Researcher: The target is a STAS/SEC14 domain-containing protein from an unclassified Sphingomonas: MAALFMPPPKLDMMVQWRPSHLRTATFVCGLDNATGTVRCTGGGIWREADAQLYFDQQTKIVAEARRRFGALRVFIDVRDWVVENEQSVLQFCAMNAQIYSAADRLAAIVKSSADKQHPRTALAVGIRESFVSPNAAEMWLQAYS

The starting design is a 63-residue minibinder: MLEKLKELSDEIISSKDKETSEKLAKELDKLVREFIRNGGSRSKESEEIMKKVFQILDQFHDI

Structure prediction before any mutation:
Amino acid sequence: MAALFMPPPKLDMMVQWRPSHLRTATFVCGLDNATGTVRCTGGGIWREADAQLYFDQQTKIVAEARRRFGALRVFIDVRDWVVENEQSVLQFCAMNAQIYSAADRLAAIVKSSADKQHPRTALAVGIRESFVSPNAAEMWLQAYS
Amino acid sequence: MLEKLKELSDEIISSKDKETSEKLAKELDKLVREFIRNGGSRSKESEEIMKKVFQILDQFHDI
Repeated sequence: MAALFMPPPKLDMMVQWRPSHLRTATFVCGLDNATGTVRCTGGGIWREADAQLYFDQQTKIVAEARRRFGALRVFIDVRDWVVENEQSVLQFCAMNAQIYSAADRLAAIVKSSADKQHPRTALAVGIRESFVSPNAAEMWLQAYS
Repeated sequence: MLEKLKELSDEIISSKDKETSEKLAKELDKLVREFIRNGGSRSKESEEIMKKVFQILDQFHDI
């Protein structure tokens, strides 16, 4: 796996949350023009306020991705991501249902096969697959034109 | 190409030997990369086949 690791692609329209004593949640997201892919990483413990900030920012990023690429491909790494409580999970699911459609391809990268059930609940809109392997996720995103 | 992907996936699923399955999974990876280079697919049949393919690849990429 390490031998297949490539430097991160250059991302346009980048959002990056900075951790602080008031915010342990992290989020990085931008547009990869080379592959037509929205690339996101979420980390830390997310609360309701974090979900709202994510919604406002991600809505704009996704709108621009649709304008540039037509088809929407999202690579989202949630291996270090925790949603604080069940109410926040439901809020996140509802927000994602407003951001994404059934035709969109979202690939979520999780720590293990056991974790596939948890991130899937949080991302339950559209064609969504959970992967342990970032390489499998990337190939899946690129397999349909 | 899709026919080859389906056949190889079926062979991997039916294999009883782990070493054989891993070898075939590496070949499947190569075929999927070729499939992507050729523009992929847009049919219902291809989606069902490729779902199985990616479940296999996800399982074996950590080997």

Where do they meet?

Modeller: The site takes in the target's K116, strand residues S130 and F131, loop residues V132 and S133, a helix bearing N135, A136, M139, W140 and Q142, and then A143 and Y144. Every residue numbered above 63 is the target's. The structures and the effect of each swap are computed predictions, not measurements.

Researcher: What happens in the first round, with F35Y and H61P?

Modeller: Predicted affinity is about the same, so the starting design remains the current lead. In the binder's tail, H61 only grazes S133, whereas proline rests against V132 and S133. On helix 2, position 35 loses its faint contact with A143, and D29 leaves M139. The gains and losses may cancel.

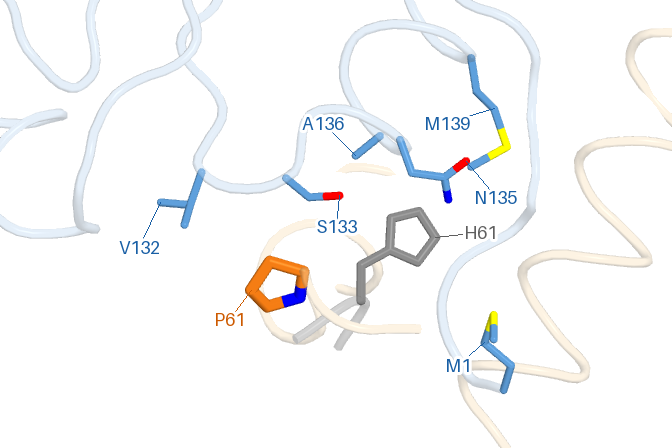
H61P near target V132 and S133, with the old side chain gray, the new one orange and target residues blue. Here and below, any dashes link polar atoms that lie close in one sampled model; the text goes by what most predictions agree on, which may be fewer bonds.

Researcher: And F35V, F54D, D58N and H61L?

Modeller: That is a far poorer predicted binder, with no reliable placement on the target. In the current lead's helix 3, F54 lies against M139, W140 and A143, while D58 forms a salt bridge with K116 and hydrogen bonds to the backbone of V132 and S133. Putting a charge on the hydrophobic patch and removing one beside K116 could both be costly.

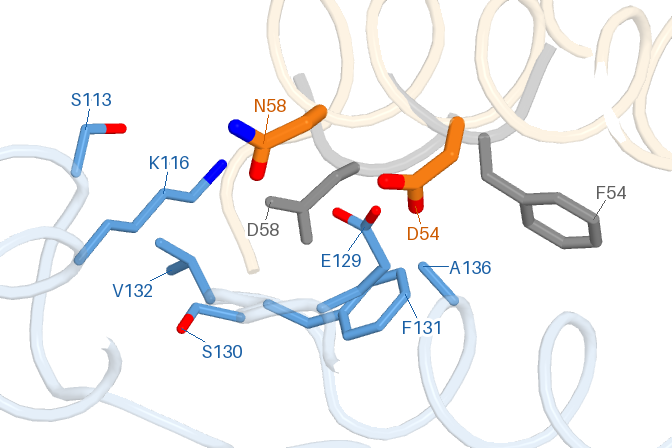
F54D and D58N, overlaid on the earlier pose, near target K116, F131, V132 and A136.

Researcher: What about R33Y, I36Q, D58Y and D62Y?

Modeller: The calculation strongly disfavors them and settles on no trustworthy pose. Tyrosine cannot reproduce D58's salt bridge, and glutamine is polar where I36 meets M139, Q142 and A143. Either could matter, as could replacing R33, which leans on M139.

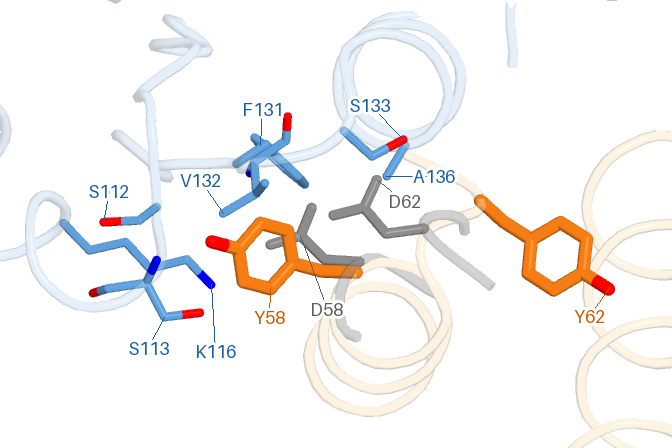
D58Y and D62Y, overlaid on the earlier pose, near target K116, V132 and S133.

Researcher: How do T20E, I56V, H61P and I63L fare?

Modeller: They are predicted to strengthen binding, and all four enter the current lead. P61 again settles on V132 and S133, while the other three positions have no lasting target contact before or after. The binder's D29 and M50 stop packing against M139 and Y144, respectively. Proline might steady the tail, but it brought no gain alongside F35Y, so it cannot take sole credit.

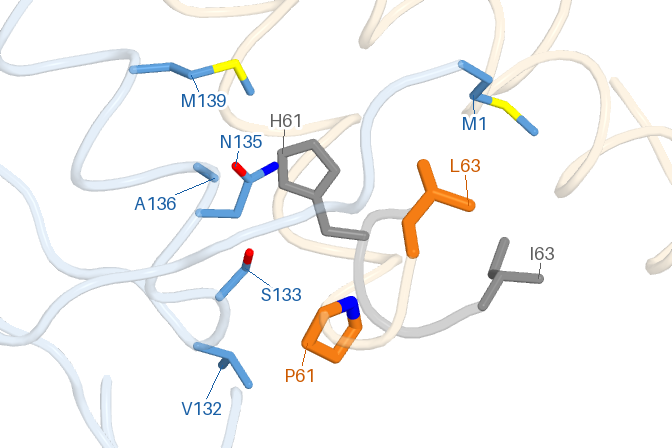
H61P and I63L near target V132, S133 and N135.

Researcher: What do D29E and D58G do?

Modeller: Predicted affinity is much lower, and the binding mode becomes uncertain. D29 hydrogen bonds to N135, and the longer glutamate may fit differently. Glycine removes the carboxylate that engages K116 and the target backbone, and it also tends to loosen helices.

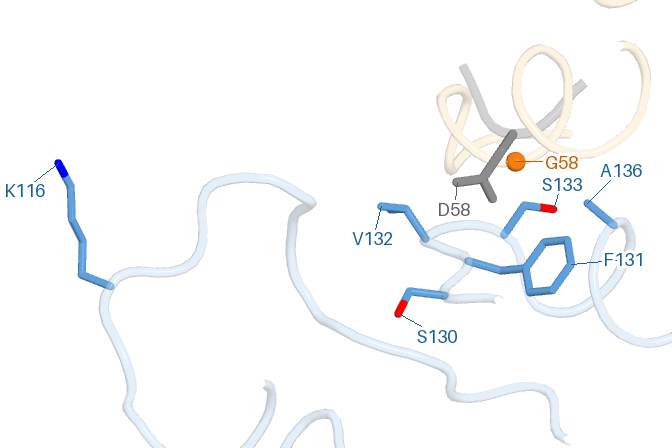
D58G near target K116, F131, V132 and S133.

Researcher: And I36W with P61S?

Modeller: The pair is predicted to weaken binding greatly, leaving no dependable pose. Tryptophan may be too bulky for I36's place against M139, Q142 and A143, while serine gives up the proline ring that sits on V132 and S133.

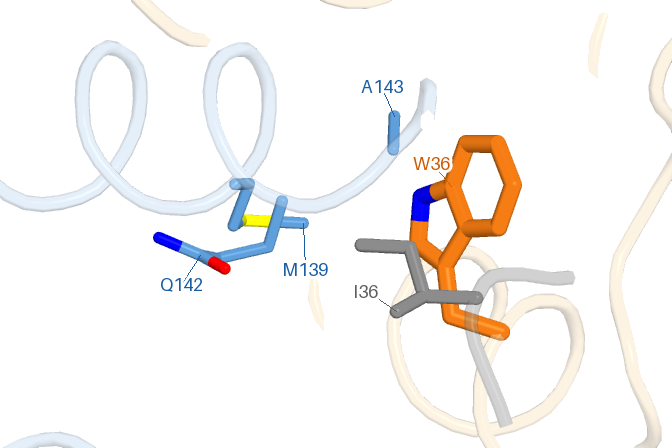
I36W near target M139, Q142 and A143.

Researcher: What comes of D29N and R42P?

Modeller: This is a better predicted binder and becomes the current lead. In the loop between helices 2 and 3, R42 hydrogen bonds to the S145 backbone but sits near the target's R105, another positive charge. Proline trades that bond and the likely repulsion for packing against A143 and Y144. N29 keeps the hydrogen bond to N135 and adds contact with M139. Either swap could be responsible.

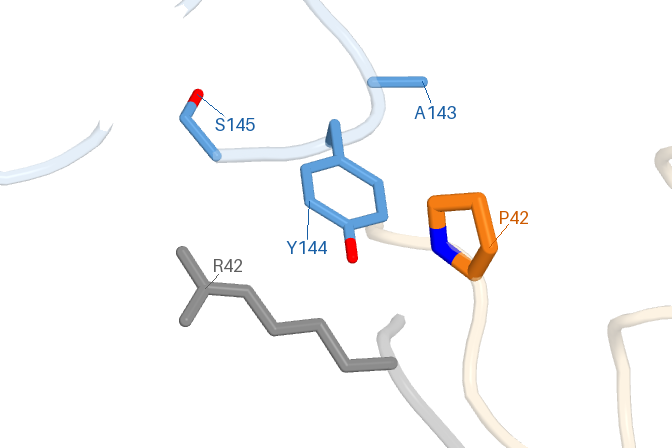
R42P near target A143, Y144 and S145.

Researcher: How about S41Y and F54Y?

Modeller: They are heavily disfavored by the calculation. S41 hydrogen bonds to the A143 backbone, whereas Y41 merely brushes Y144. Y54 keeps M139 and W140 but loses A143, and N29 slips off M139. The loosened hold on A143 may contribute.

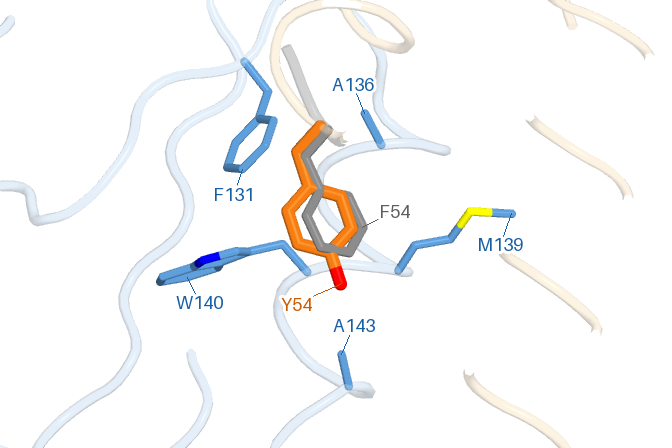
F54Y near target M139, W140 and A143.

Researcher: And the round with R33Y and P42G?

Modeller: Predicted affinity falls sharply. Y33 still meets M139 but lacks arginine's hydrogen bond to N135. Glycine loses proline's packing against A143 and Y144 and probably makes the loop floppier. Both ends of the target helix lose a contact, so the blame cannot be divided.

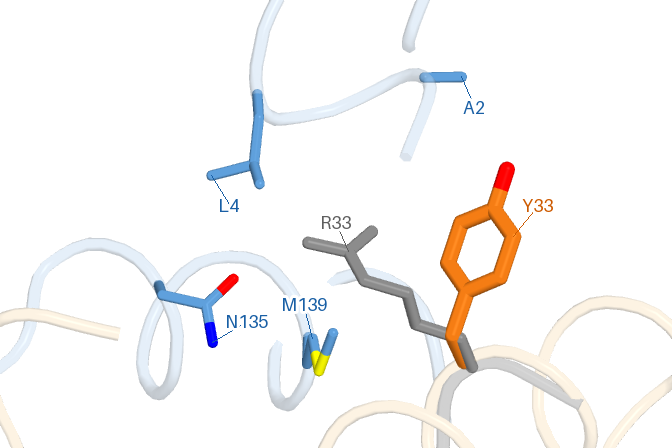
R33Y near target N135 and M139.

Researcher: What about L57I and D58Y?

Modeller: The result is a much poorer predicted binder that cannot be placed with confidence. L57 only skims S133, A136 and M139, and isoleucine preserves its hydrophobic character. Losing D58's salt bridge and hydrogen bonds seems the likelier cause, though it is not isolated.

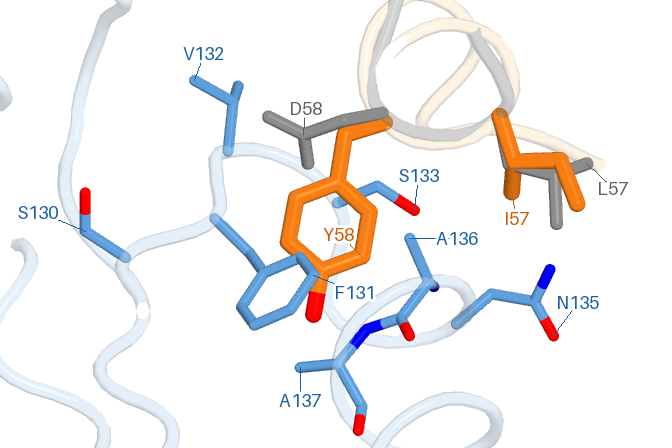
D58Y and L57I, overlaid on the earlier pose, near target F131, V132, S133 and A136.

Researcher: What do K4R and S43T do?

Modeller: Predicted affinity is higher, and both join the current lead. Neither position 4 in helix 1 nor position 43 in the loop holds a steady target contact, before or after. The contacts do not explain this gain.

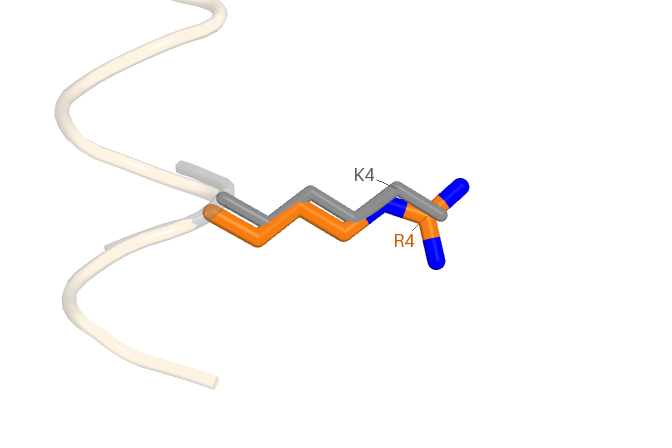
K4R, with no target residue near enough to draw.

Researcher: And I36T with E47Q?

Modeller: Together they are predicted to weaken binding substantially. Q47 lies against Y144 just as glutamate does, but the smaller, more polar T36 retains only Q142, losing M139 and A143. That points to lost hydrophobic packing, although removing the charge at 47 may also matter.

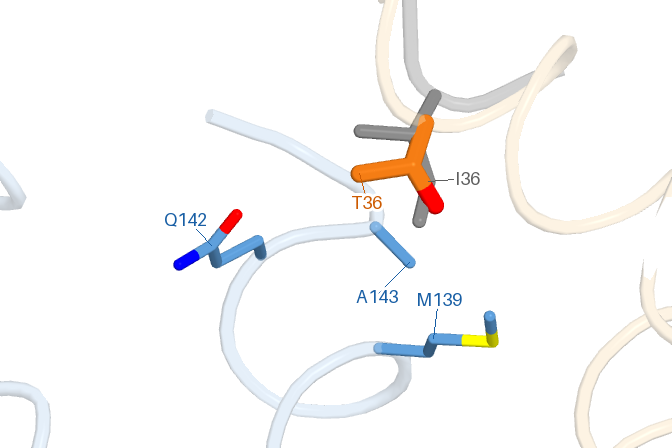
I36T near target M139, Q142 and A143.

Researcher: How do V32A, F35Y, I36L and F54Y compare?

Modeller: The calculation shows no real preference, so the current lead stays. A32 still reaches M139, Y35 eases away from Y144, and L36 keeps M139 and A143 while exchanging Q142 for Y144. Y54 again loses A143, and L57 gains packing on M139 as N29 loses it. Tyrosine at 54 is therefore tolerated in some company, perhaps because its neighbors compensate.

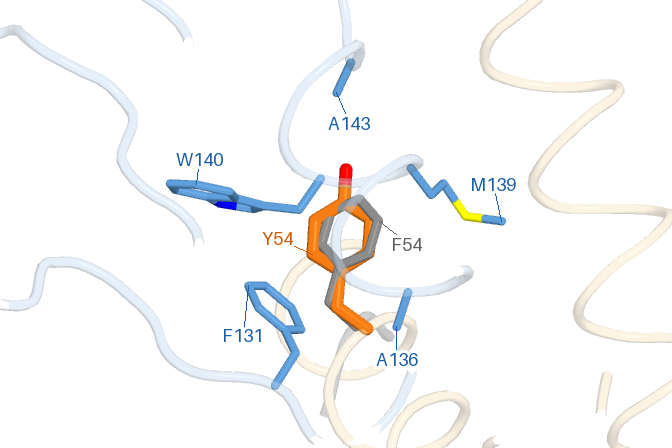
F54Y with target F131, M139, W140 and A143.

Researcher: What about S41K and P61H?

Modeller: Predicted affinity hardly moves, and neither is kept. S41 has no stable contact in the current lead, and lysine only grazes Y144. Histidine meets both V132 and S133, where proline now meets just S133, and N29 loses M139. Proline at 61 appears dispensable here.

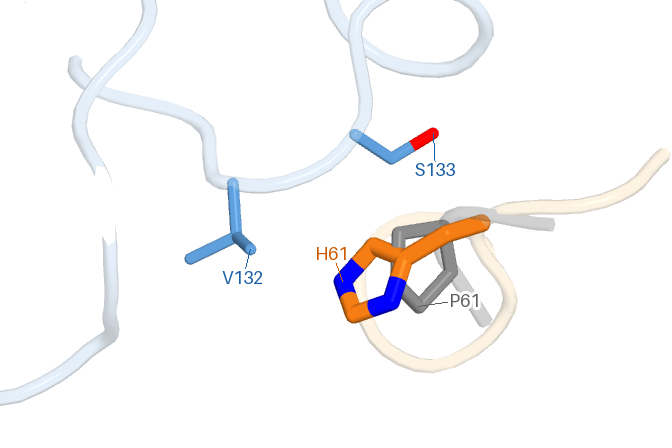
P61H near target V132 and S133.

Researcher: And N29S, E47K, F54Y and L63F?

Modeller: That set is strongly disfavored, with no convincing docked arrangement. Serine may be too short to replace N29 at N135 and M139, and lysine reverses the charge beside Y144. Y54 adds a hydroxyl at the hydrophobic patch, and F63 enlarges a residue that scarcely reaches N135. No single cause can be picked out.

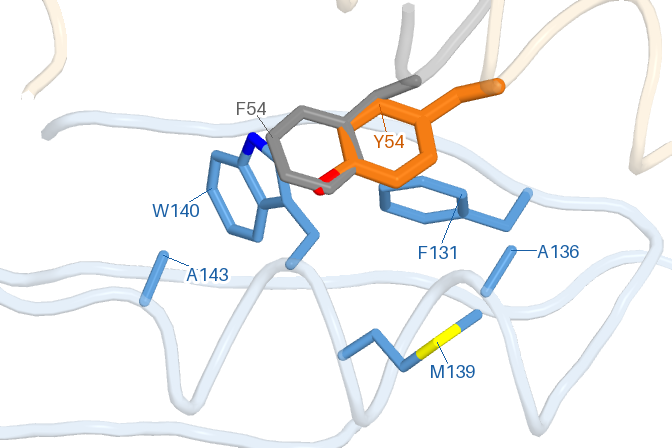
F54Y beside target A136, M139, W140 and A143.

Researcher: What happens with E11M, K30S, V32A and G40P?

Modeller: Predicted binding is essentially unchanged, and the current lead stands. Positions 11 and 30 stay clear of the target, and P40 loses glycine's slight touch on Y144. A32 and N29 draw back from M139 while L57 moves onto it, possibly making up the difference.

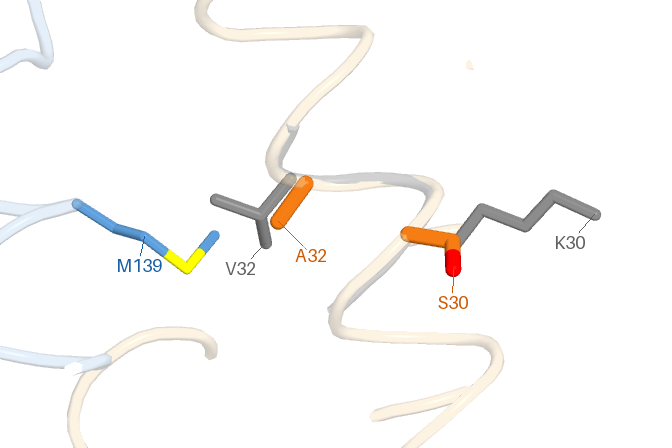
V32A and K30S with target M139.

Researcher: And S46M with L57K?

Modeller: They make a far poorer predicted binder, whose position is unresolved. S46 hydrogen bonds to Y144 through its backbone, which methionine could in principle also do. Lysine would bring a charge close to the nonpolar A136 and M139, and might disturb the binder's own packing too.

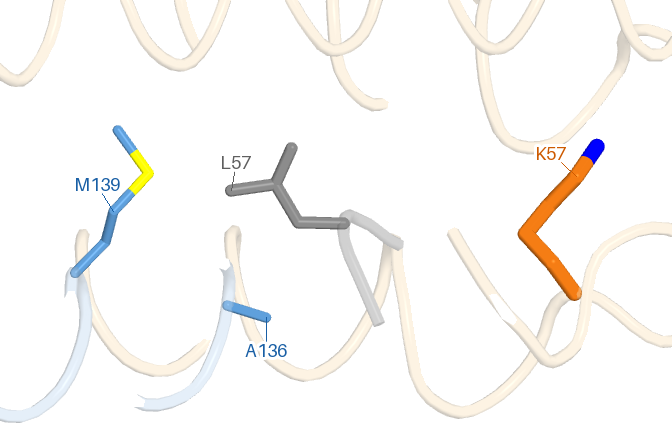
L57K, overlaid on the earlier pose, near target A136 and M139.

Researcher: Which design is best overall?

Modeller: The one carrying K4R, T20E, D29N, R42P, S43T, I56V, H61P and I63L. It is a far better predicted binder than the start, with a confidently modelled interface: MLERLKELSDEIISSKDKEESEKLAKELNKLVREFIRNGGSPTKESEEIMKKVFQVLDQFPDL

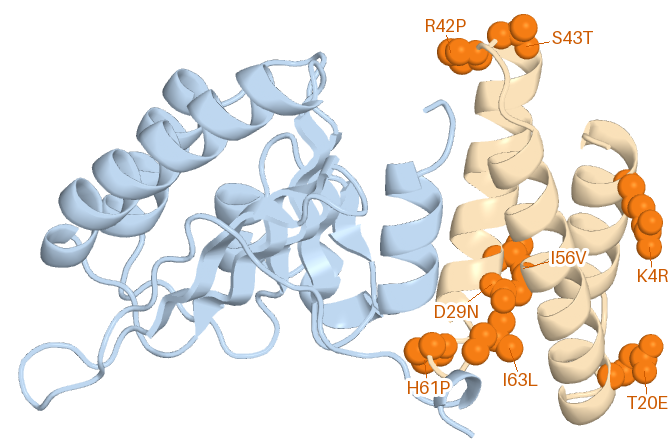
The final complex, with the target pale blue, the binder pale orange and side chains that differ from the start as orange spheres.

Researcher: So what does this target want from a binder?

Modeller: The predictions favor hydrophobic cover for M139, W140 and A143, supplied by F54 and an aliphatic residue at 36, isoleucine or perhaps leucine. They favor aspartate at 58, pairing with K116 and bonding to the backbone of V132 and S133. Around these, N29 and R33 hydrogen bond to N135 while touching M139, and F35, P42, S46 and E47 gather at Y144. Positions 32 and 61 look more forgiving.

The swaps always come in groups, so individual preferences are inferences. With that caution, the predictions argue against replacing D58, putting charge at 54 or 57, placing polar or very bulky residues at 36, and using tyrosine at 33 or glycine at 42. Tyrosine at 54 is risky, and a positive charge near the target's R105 is probably best avoided.